# Replacements in an antibody Fv against a gene transfer agent family protein

The target is a gene transfer agent family protein from Methylobacteriaceae: MSDTTVTAFLGDRDRAFDLTPQVIELERVTGTGIGALIRRVIAGDFHATDMPEIVRLGLIGGGEKPKDAAALVAAYVTGRPLAETHQLATLIALALWNGVPKVAEAKVPEDELPGGFEIRFPDGRVEIVSGEAA

The starting Fv, with each chain numbered sequentially: VH: EVQLVESGGGLVQPGGSLRLSCAASGFSLKYGFVHWVRQAPGKGLEWVAVVLTSNGLKNYADSVKGRFTISADTSKNTAYLQMNSLRAEDTAVYYCSREGEDLIGLMAYWGQGTLVTVSS VL: DIQMTQSPSSLSASVGDRVTITCRASQDIRDNLAWYQQKPGKAPKLLIYSATTLHSGVPSRFSGSRSGTDFTLTISSLQPEDFATYYCQQLDLVRLRGTFGQGTKVEIK

The predicted pose of the binder on its target:
Amino acid sequence: MSDTTVTAFLGDRDRAFDLTPQVIELERVTGTGIGALIRRVIAGDFHATDMPEIVRLGLIGGGEKPKDAAALVAAYVTGRPLAETHQLATLIALALWNGVPKVAEAKVPEDELPGGFEIRFPDGRVEIVSGEAA
Amino acid sequence: EVQLVESGGGLVQPGGSLRLSCAASGFSLKYGFVHWVRQAPGKGLEWVAVVLTSNGLKNYADSVKGRFTISADTSKNTAYLQMNSLRAEDTAVYYCSREGEDLIGLMAYWGQGTLVTVSS
Amino acid sequence: DIQMTQSPSSLSASVGDRVTITCRASQDIRDNLAWYQQKPGKAPKLLIYSATTLHSGVPSRFSGSRSGTDFTLTISSLQPEDFATYYCQQLDLVRLRGTFGQGTKVEIK
Repeated sequence: MSDTTVTAFLGDRDRAFDLTPQVIELERVTGTGIGALIRRVIAGDFHATDMPEIVRLGLIGGGEKPKDAAALVAAYVTGRPLAETHQLATLIALALWNGVPKVAEAKVPEDELPGGFEIRFPDGRVEIVSGEAA
Repeated sequence: EVQLVESGGGLVQPGGSLRLSCAASGFSLKYGFVHWVRQAPGKGLEWVAVVLTSNGLKNYADSVKGRFTISADTSKNTAYLQMNSLRAEDTAVYYCSREGEDLIGLMAYWGQGTLVTVSS
Repeated sequence: DIQMTQSPSSLSASVGDRVTITCRASQDIRDNLAWYQQKPGKAPKLLIYSATTLHSGVPSRFSGSRSGTDFTLTISSLQPEDFATYYCQQLDLVRLRGTFGQGTKVEIK
């Protein structure tokens, strides 16, 4: 399994995302080299299809069947405010860029953070990332 | 010319609060990671907090979680560190830093630092 | 959190010496390690990122290497301006964290 797998909440449960098996397809469907794509998503300068395709191909690379990945994007991403998907797409892209280091289990904060979400790592650890507007 | 300038440090009693500012000039804070790093007198560097200004993703060192809040006001091109419930061990020079162009998340630009002293 | 253990905590060397500083990560961090130089009263300066890549403007006498979880900063021929404290840093962009090593002070012998 790739060290670029991140687990995150989408829709009704946690799901695995991994762009590594899908980088060439992602470049093809977005028309953009992977380095440039990651940078524009992080900067907030994304094209309309960037984030749905990152989520969809991340799901496929994480083990979802293509038809199921498309259905999840249709149900939970398409037609939703872009800000809701942007944080998730960023984490998937950063997992590809940086890798997901394996760490000892860490204490999970109990507070809920506005506009944030839980990140679940392959080692079972959970971190809460806040999504306050800048 | 790219500059980061910290301000807002000073003397404060334990349990008190301070807000540090990091004013950027020569570039926009809109599009990247901004970090706070501190250094206690005679000690090493300690990473404190980060925010991605484009979408507000943020995190904190365990030692400051629940007490410190990082934020940015891109209309003022300024990042902030709100420090509450201050303790003696928070005494340090506080630096802000920013990624360089094409250096995602790396601390390529640094301010001069601002001293925070927490003492009775 | 990932622990970054630097060694030695200090060393004495002469101009022209080859200096080696080691940083060990408590877990696999791949190439996600940076090296910084800090002189007294100054902010840190980025030297190396991605374990081996020199930042723009950094002299070629500096080099970085990785073997598993062991990372090494080497100064091939120490210059007077290289007497400083050096820090390694693990950068975890997925967890949005950055852990520093304890630092290594390089002093004139």

None of these binders has been made or assayed, and every structure and binding effect is a prediction.

## Heavy-chain F33P

Heavy-chain F33, in CDR-H1, rests against target L94. What happens when proline takes its place?

The replacement is predicted to be neutral, and the starting Fv remains the template. P33 makes no lasting target contact, and heavy-chain L52 loses target I42. The aromatic contact therefore seems dispensable here.

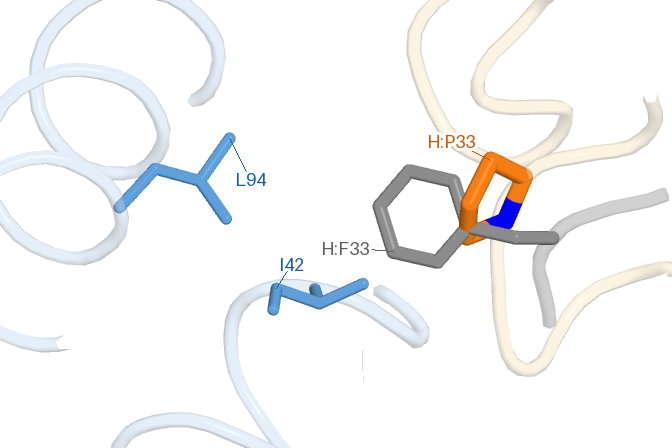
Heavy-chain F33P beside target I42 and L94, with the old side chain gray, the new one orange and target residues blue. The close-ups each come from a single predicted structure, whose polar contacts are dashed; the description keeps to bonds found in a majority of the models.

## Heavy-chain L57R/light-chain L93F

Heavy-chain L57, in CDR-H2, touches target Q87, T90 and F117, while light-chain L93, in CDR-L3, meets target L94 and N98. How do arginine and phenylalanine fare at these positions?

The design is far inferior by the score, so the template stands. No reliable binding pose emerges. A charge among largely nonpolar neighbors or a ring too bulky for its site could be responsible, but the effects cannot be separated.

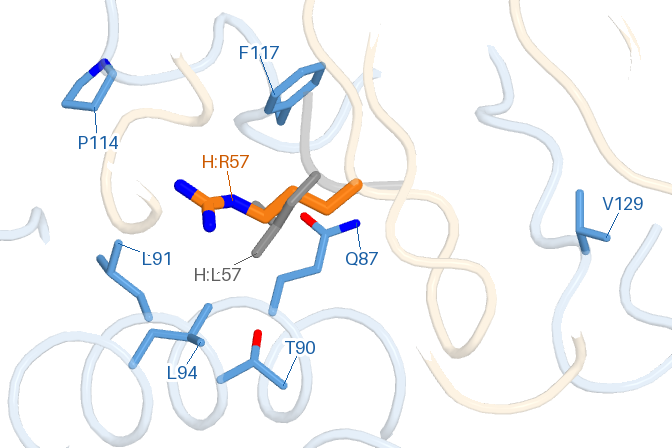
Heavy-chain L57R with target residues including Q87, T90, L91 and F117.

## Heavy-chain S54R/light-chain R95G

Heavy-chain S54 hydrogen-bonds to the target's I42 backbone and touches A43. Light-chain R95 hydrogen-bonds to the target's P101 backbone, contacts V103 and F121, and forms a salt bridge with E127 near the like-charged R125. What follows from replacing both?

Computed binding goes down sharply, and neither replacement is kept. The Fv's placement becomes uncertain. Arginine may not fit serine's niche, and glycine gives up all side-chain interactions, so either could be the cause.

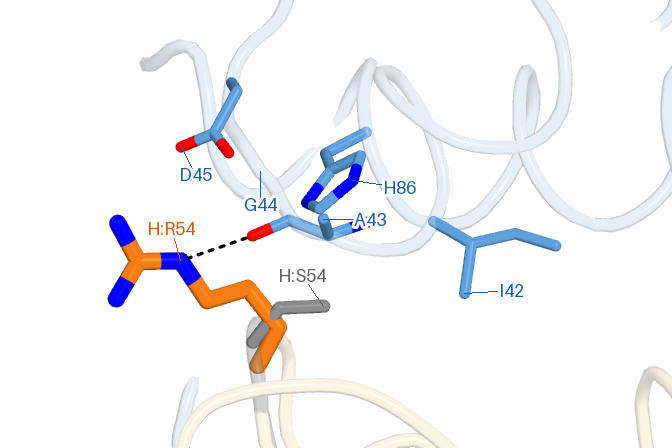
Heavy-chain S54R with target I42, A43, G44, D45 and H86.

## Heavy-chain L52S/light-chain L96W

Heavy-chain L52, in CDR-H2, lies against target I42, and light-chain L96, in CDR-L3, only grazes target V129. What comes of shrinking the first and enlarging the second?

The pair underperforms badly in silico and is discarded. With no trustworthy pose to inspect, lost hydrophobic contact from serine and crowding from tryptophan both remain possible explanations.

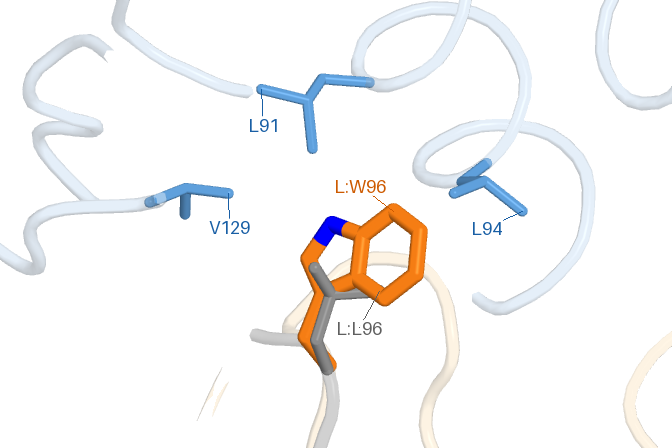
Light-chain L96W near target L91, L94 and V129, with the variant laid onto the earlier design's pose.

## Heavy-chain Y31S

Heavy-chain Y31, in CDR-H1, contacts target A43. How does a small serine compare?

The design is superior by the score and becomes the template. S31 still touches target A43, so the contacts alone do not explain the gain. Perhaps the ring is more bulk than this spot comfortably holds.

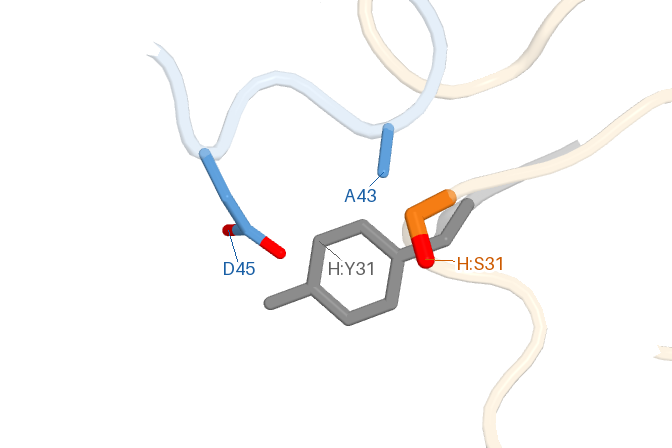
Heavy-chain Y31S beside target A43 and D45.

## Light-chain R95H

Light-chain R95 reaches the target's P101 backbone, V103, F121 and E127, with R125 nearby. What does the shorter, mostly uncharged histidine do?

Computed binding holds roughly steady, and the template keeps arginine. H95 lies against target F121 and E127 without the hydrogen bond or salt bridge. Relief from repulsion by target R125 may offset those losses.

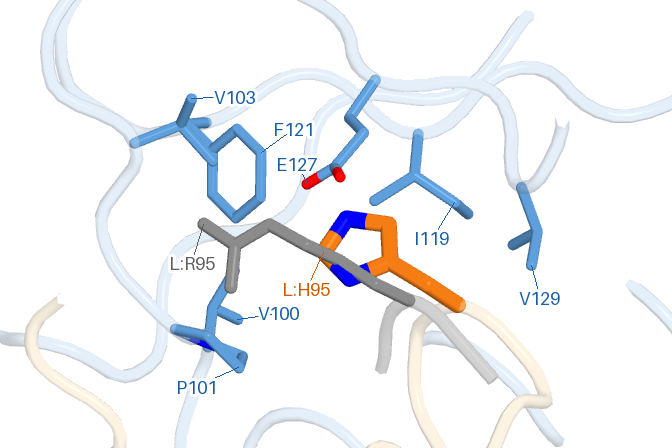
Light-chain R95H with target residues including P101, V103, F121 and E127.

## Heavy-chain L57M

In the current template, heavy-chain L57 contacts target Q87, T90, L91 and V129. What is the effect of methionine?

The replacement is predicted to be beneficial and joins S31 in the template. The Fv repositions, and M57 retains target Q87 and T90. Heavy-chain K58 loses target E132, light-chain Q27 its hydrogen bond to target V103, and light-chain R95 its contact with target F121. These losses do not account for a gain, though a flexible, unbranched side chain may sit more easily against the helix.

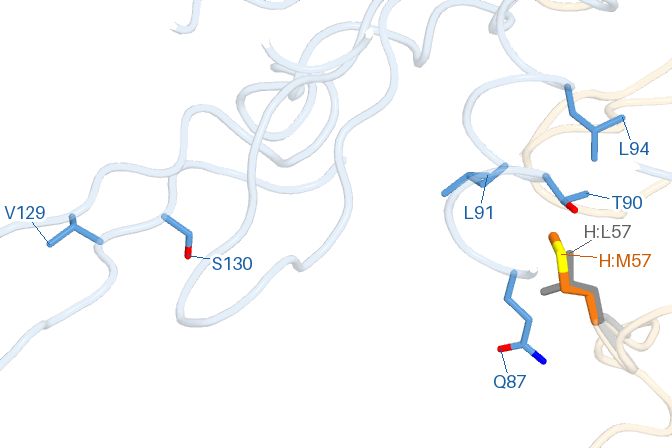
Heavy-chain L57M with target residues including Q87, T90, L91 and V129.

## Heavy-chain S31P/light-chain V94I

Heavy-chain S31 touches target A43, and light-chain V94, in CDR-L3, nestles against target L94, A95 and V100. How do proline and isoleucine perform together?

The design is about level with the template by the score and is not adopted. P31 keeps target A43, and I94 adds target L91 to valine's contacts, while heavy-chain D102 stops resting against target R39. The replacements could each be neutral or could cancel out.

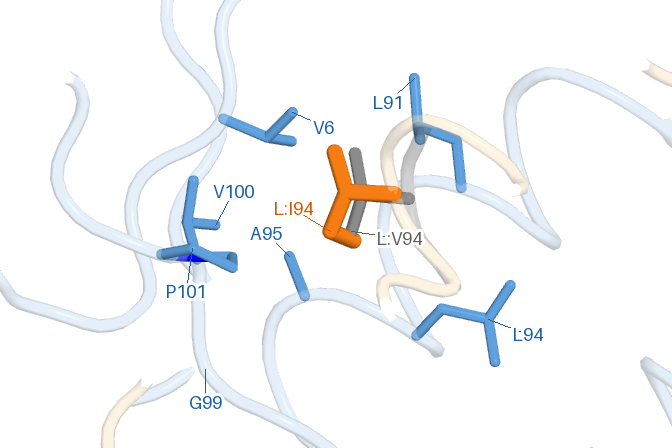
Light-chain V94I with target residues including L91, L94, A95 and V100, with the old binder laid onto the new pose.

## Light-chain V94L

Light-chain V94 sits against target L94, A95 and V100. Does leucine change the picture?

Computed binding goes down, so valine stays. The new leucine trades target L94 for L91 as the pose moves. Heavy-chain D102 loses its contact and salt bridge with target R39, and light-chain Q27 its hydrogen bond to target A104. This site may prefer branching close to the backbone, as in valine and isoleucine.

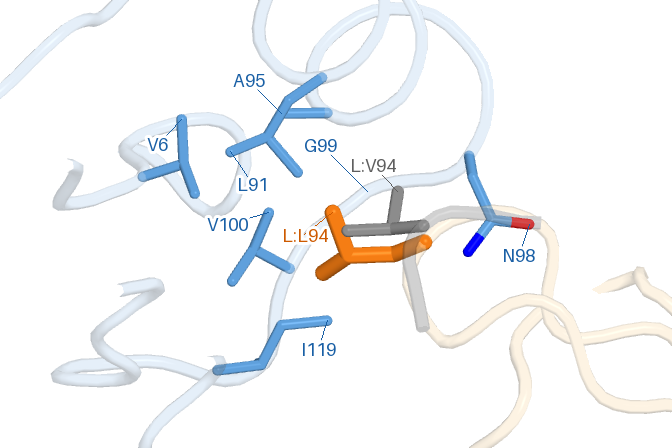
Light-chain V94L with target residues including L91, A95 and V100, with the old binder laid onto the new pose.

## Heavy-chain S31F

Heavy-chain S31 contacts target A43. What happens with phenylalanine there?

The design underperforms in silico, and the template retains serine. F31 still touches target A43, but the Fv shifts. Together with the tyrosine result, this suggests that a large aromatic ring fits poorly, with or without a hydroxyl.

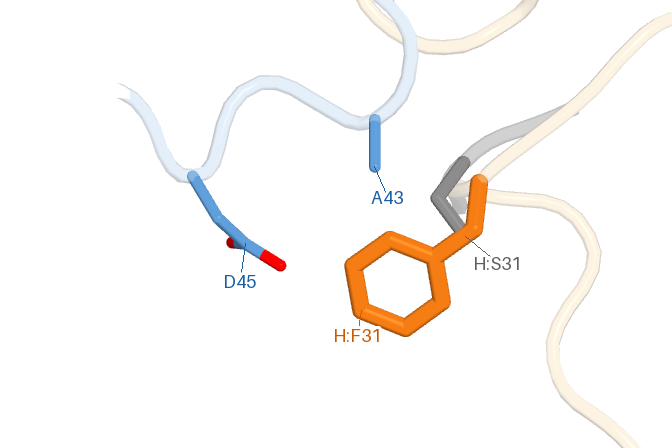
Heavy-chain S31F near target A43 and D45, with the old binder laid onto the new pose.

## Heavy-chain S31P/L52I

Heavy-chain S31 meets target A43, and heavy-chain L52 meets target I42. What results from pairing proline with isoleucine here?

This design outperforms the template in silico, and both replacements are carried forward alongside M57. P31 keeps target A43, while I52 only brushes target I42, T90 and L94. In the adjusted pose, heavy-chain M57 gains target L91, and heavy-chain D102 loses its contact and salt bridge with target R39. Better seating of the loops may outweigh that loss, but this comparison cannot apportion the credit.

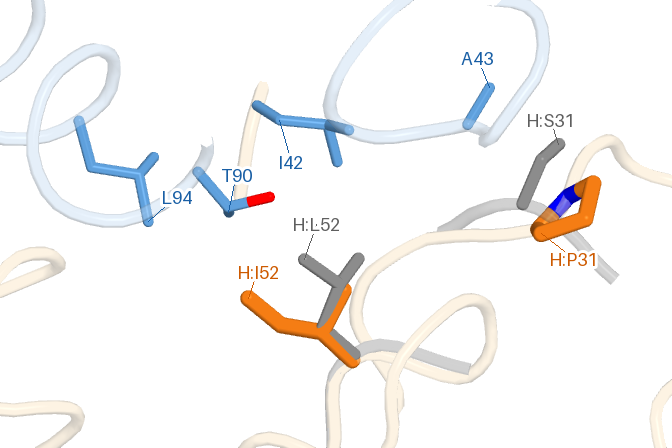
Heavy-chain S31P/L52I with target I42, A43, T90 and L94, with the old binder laid onto the new pose.

## Heavy-chain K30R

Heavy-chain K30, in CDR-H1, makes only glancing contact with target A43. How does arginine compare?

The change is predicted to be neutral, leaving the template as it is. R30 forms a salt bridge with target D45, but an ion pair at the interface's edge may gain little over contact with water.

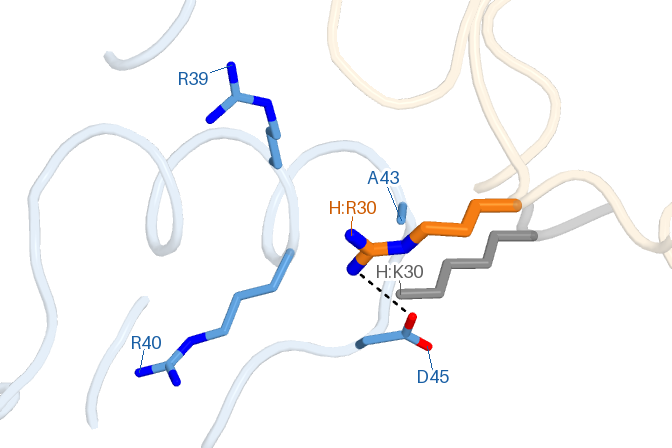
Heavy-chain K30R with target R39, R40, A43 and D45.

## Light-chain R30K

Light-chain R30, in CDR-L1, forms a salt bridge with target D3. What does lysine do in its place?

Computed binding is essentially unchanged, and arginine stays. K30 makes the same salt bridge, so arginine's particular shape appears unnecessary.

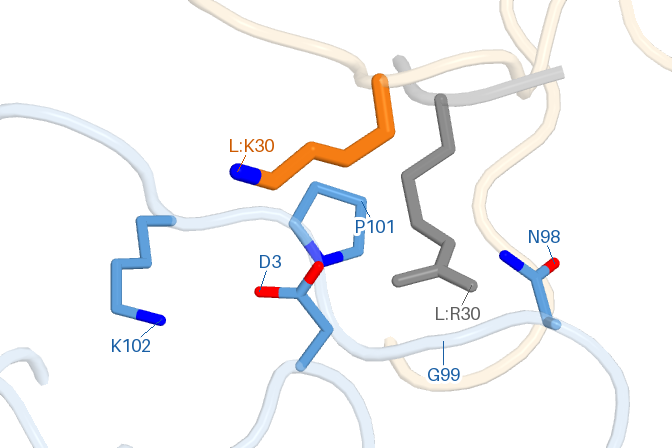
Light-chain R30K with target residues including D3, N98 and P101.

## Heavy-chain N55G

Heavy-chain N55, in CDR-H2, lies against target H86 and Q87, hydrogen-bonds to target T90, and bonds through its backbone to target Q87. What follows from removing its side chain?

The replacement is predicted to be strongly deleterious and is rejected. G55 keeps only the backbone bond to target Q87. Heavy-chain M57 also loses target L91, although light-chain R30 settles against target D3. Asparagine probably anchors the loop to this helix through close fit and hydrogen bonding, and glycine may loosen the loop as well.

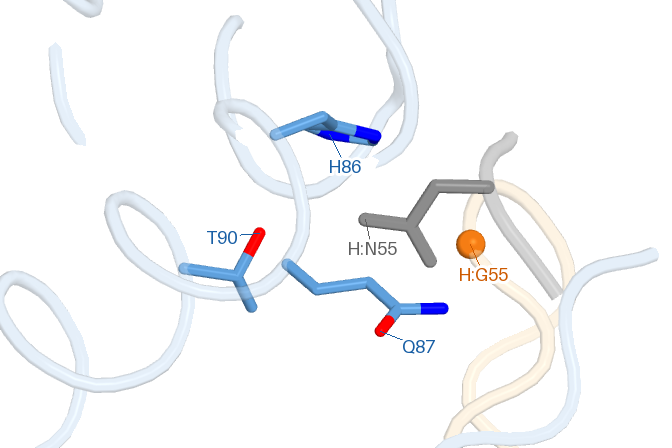
Heavy-chain N55G with target H86, Q87 and T90.

## Light-chain R30N

Light-chain R30 pairs with the negative charge of target D3. How does uncharged asparagine fare?

The design performs about the same in silico, so the template is unchanged. N30 merely skims target D3, N98, V100 and P101. Heavy-chain K58 gains a backbone hydrogen bond with target S130, and light-chain L96 gains contact with target V129. Either the salt bridge contributes little or these gains compensate.

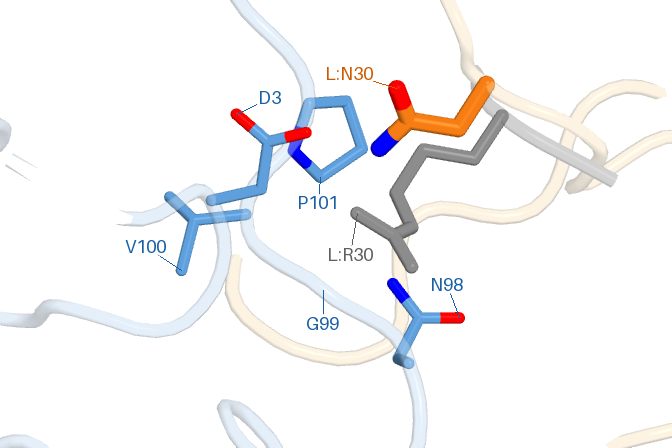
Light-chain R30N with target D3, N98, G99, V100 and P101.

## Heavy-chain P31S

Heavy-chain P31 touches target A43. What happens if serine returns while heavy-chain I52 remains?

The design is inferior by the score, so proline stays. S31 still contacts target A43 and light-chain R30 settles against target D3, but heavy-chain I104 loses target R39. This isolates a predicted benefit of proline in the I52 background, possibly from stiffening CDR-H1 without adding much bulk.

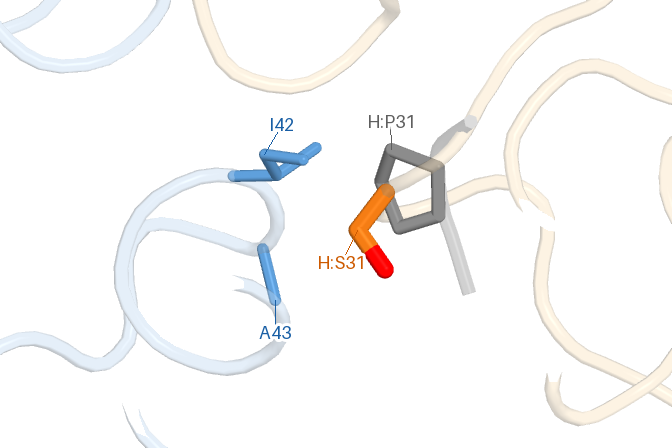
Heavy-chain P31S beside target I42 and A43.

## The resulting Fv and the target's preferences

The best design overall carries heavy-chain Y31P/L52I/L57M, is far superior to the start by the score, and has a confidently predicted interface: VH: EVQLVESGGGLVQPGGSLRLSCAASGFSLKPGFVHWVRQAPGKGLEWVAVVITSNGMKNYADSVKGRFTISADTSKNTAYLQMNSLRAEDTAVYYCSREGEDLIGLMAYWGQGTLVTVSS VL: DIQMTQSPSSLSASVGDRVTITCRASQDIRDNLAWYQQKPGKAPKLLIYSATTLHSGVPSRFSGSRSGTDFTLTISSLQPEDFATYYCQQLDLVRLRGTFGQGTKVEIK

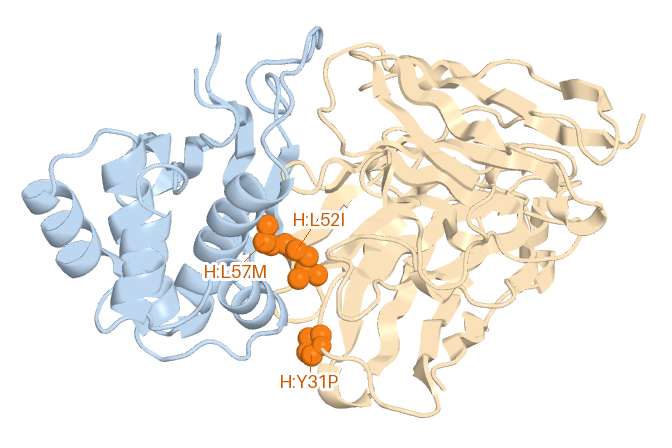
The whole final complex, with the target pale blue, the binder pale orange and side chains that differ from the start as orange spheres.

The predictions favor a CDR-H2 seated against the target helix bearing H86, Q87, T90 and L91. Asparagine at heavy-chain 55 has the clearest support, with flexible, nonpolar methionine beside it at 57. Near target A43, heavy-chain 31 does best with compact proline, followed by serine. Isoleucine at heavy-chain 52 accompanies that proline, though its own contribution is unresolved.

Hydrophobic contacts carry much of the remaining modelled interface. Heavy-chain I104 meets target R39, I42 and W97, while light-chain L93 and V94 cover the patch around target L94, where valine is favored over leucine at light-chain 94. Charged side chains appear more negotiable, since adding or removing salt bridges through heavy-chain K30R, light-chain R30N or light-chain R95H barely changes computed binding.

The predictions argue against glycine at heavy-chain 55 and large aromatics at heavy-chain 31. They also disfavor heavy-chain L57R/light-chain L93F, heavy-chain S54R/light-chain R95G and heavy-chain L52S/light-chain L96W, though only as pairs.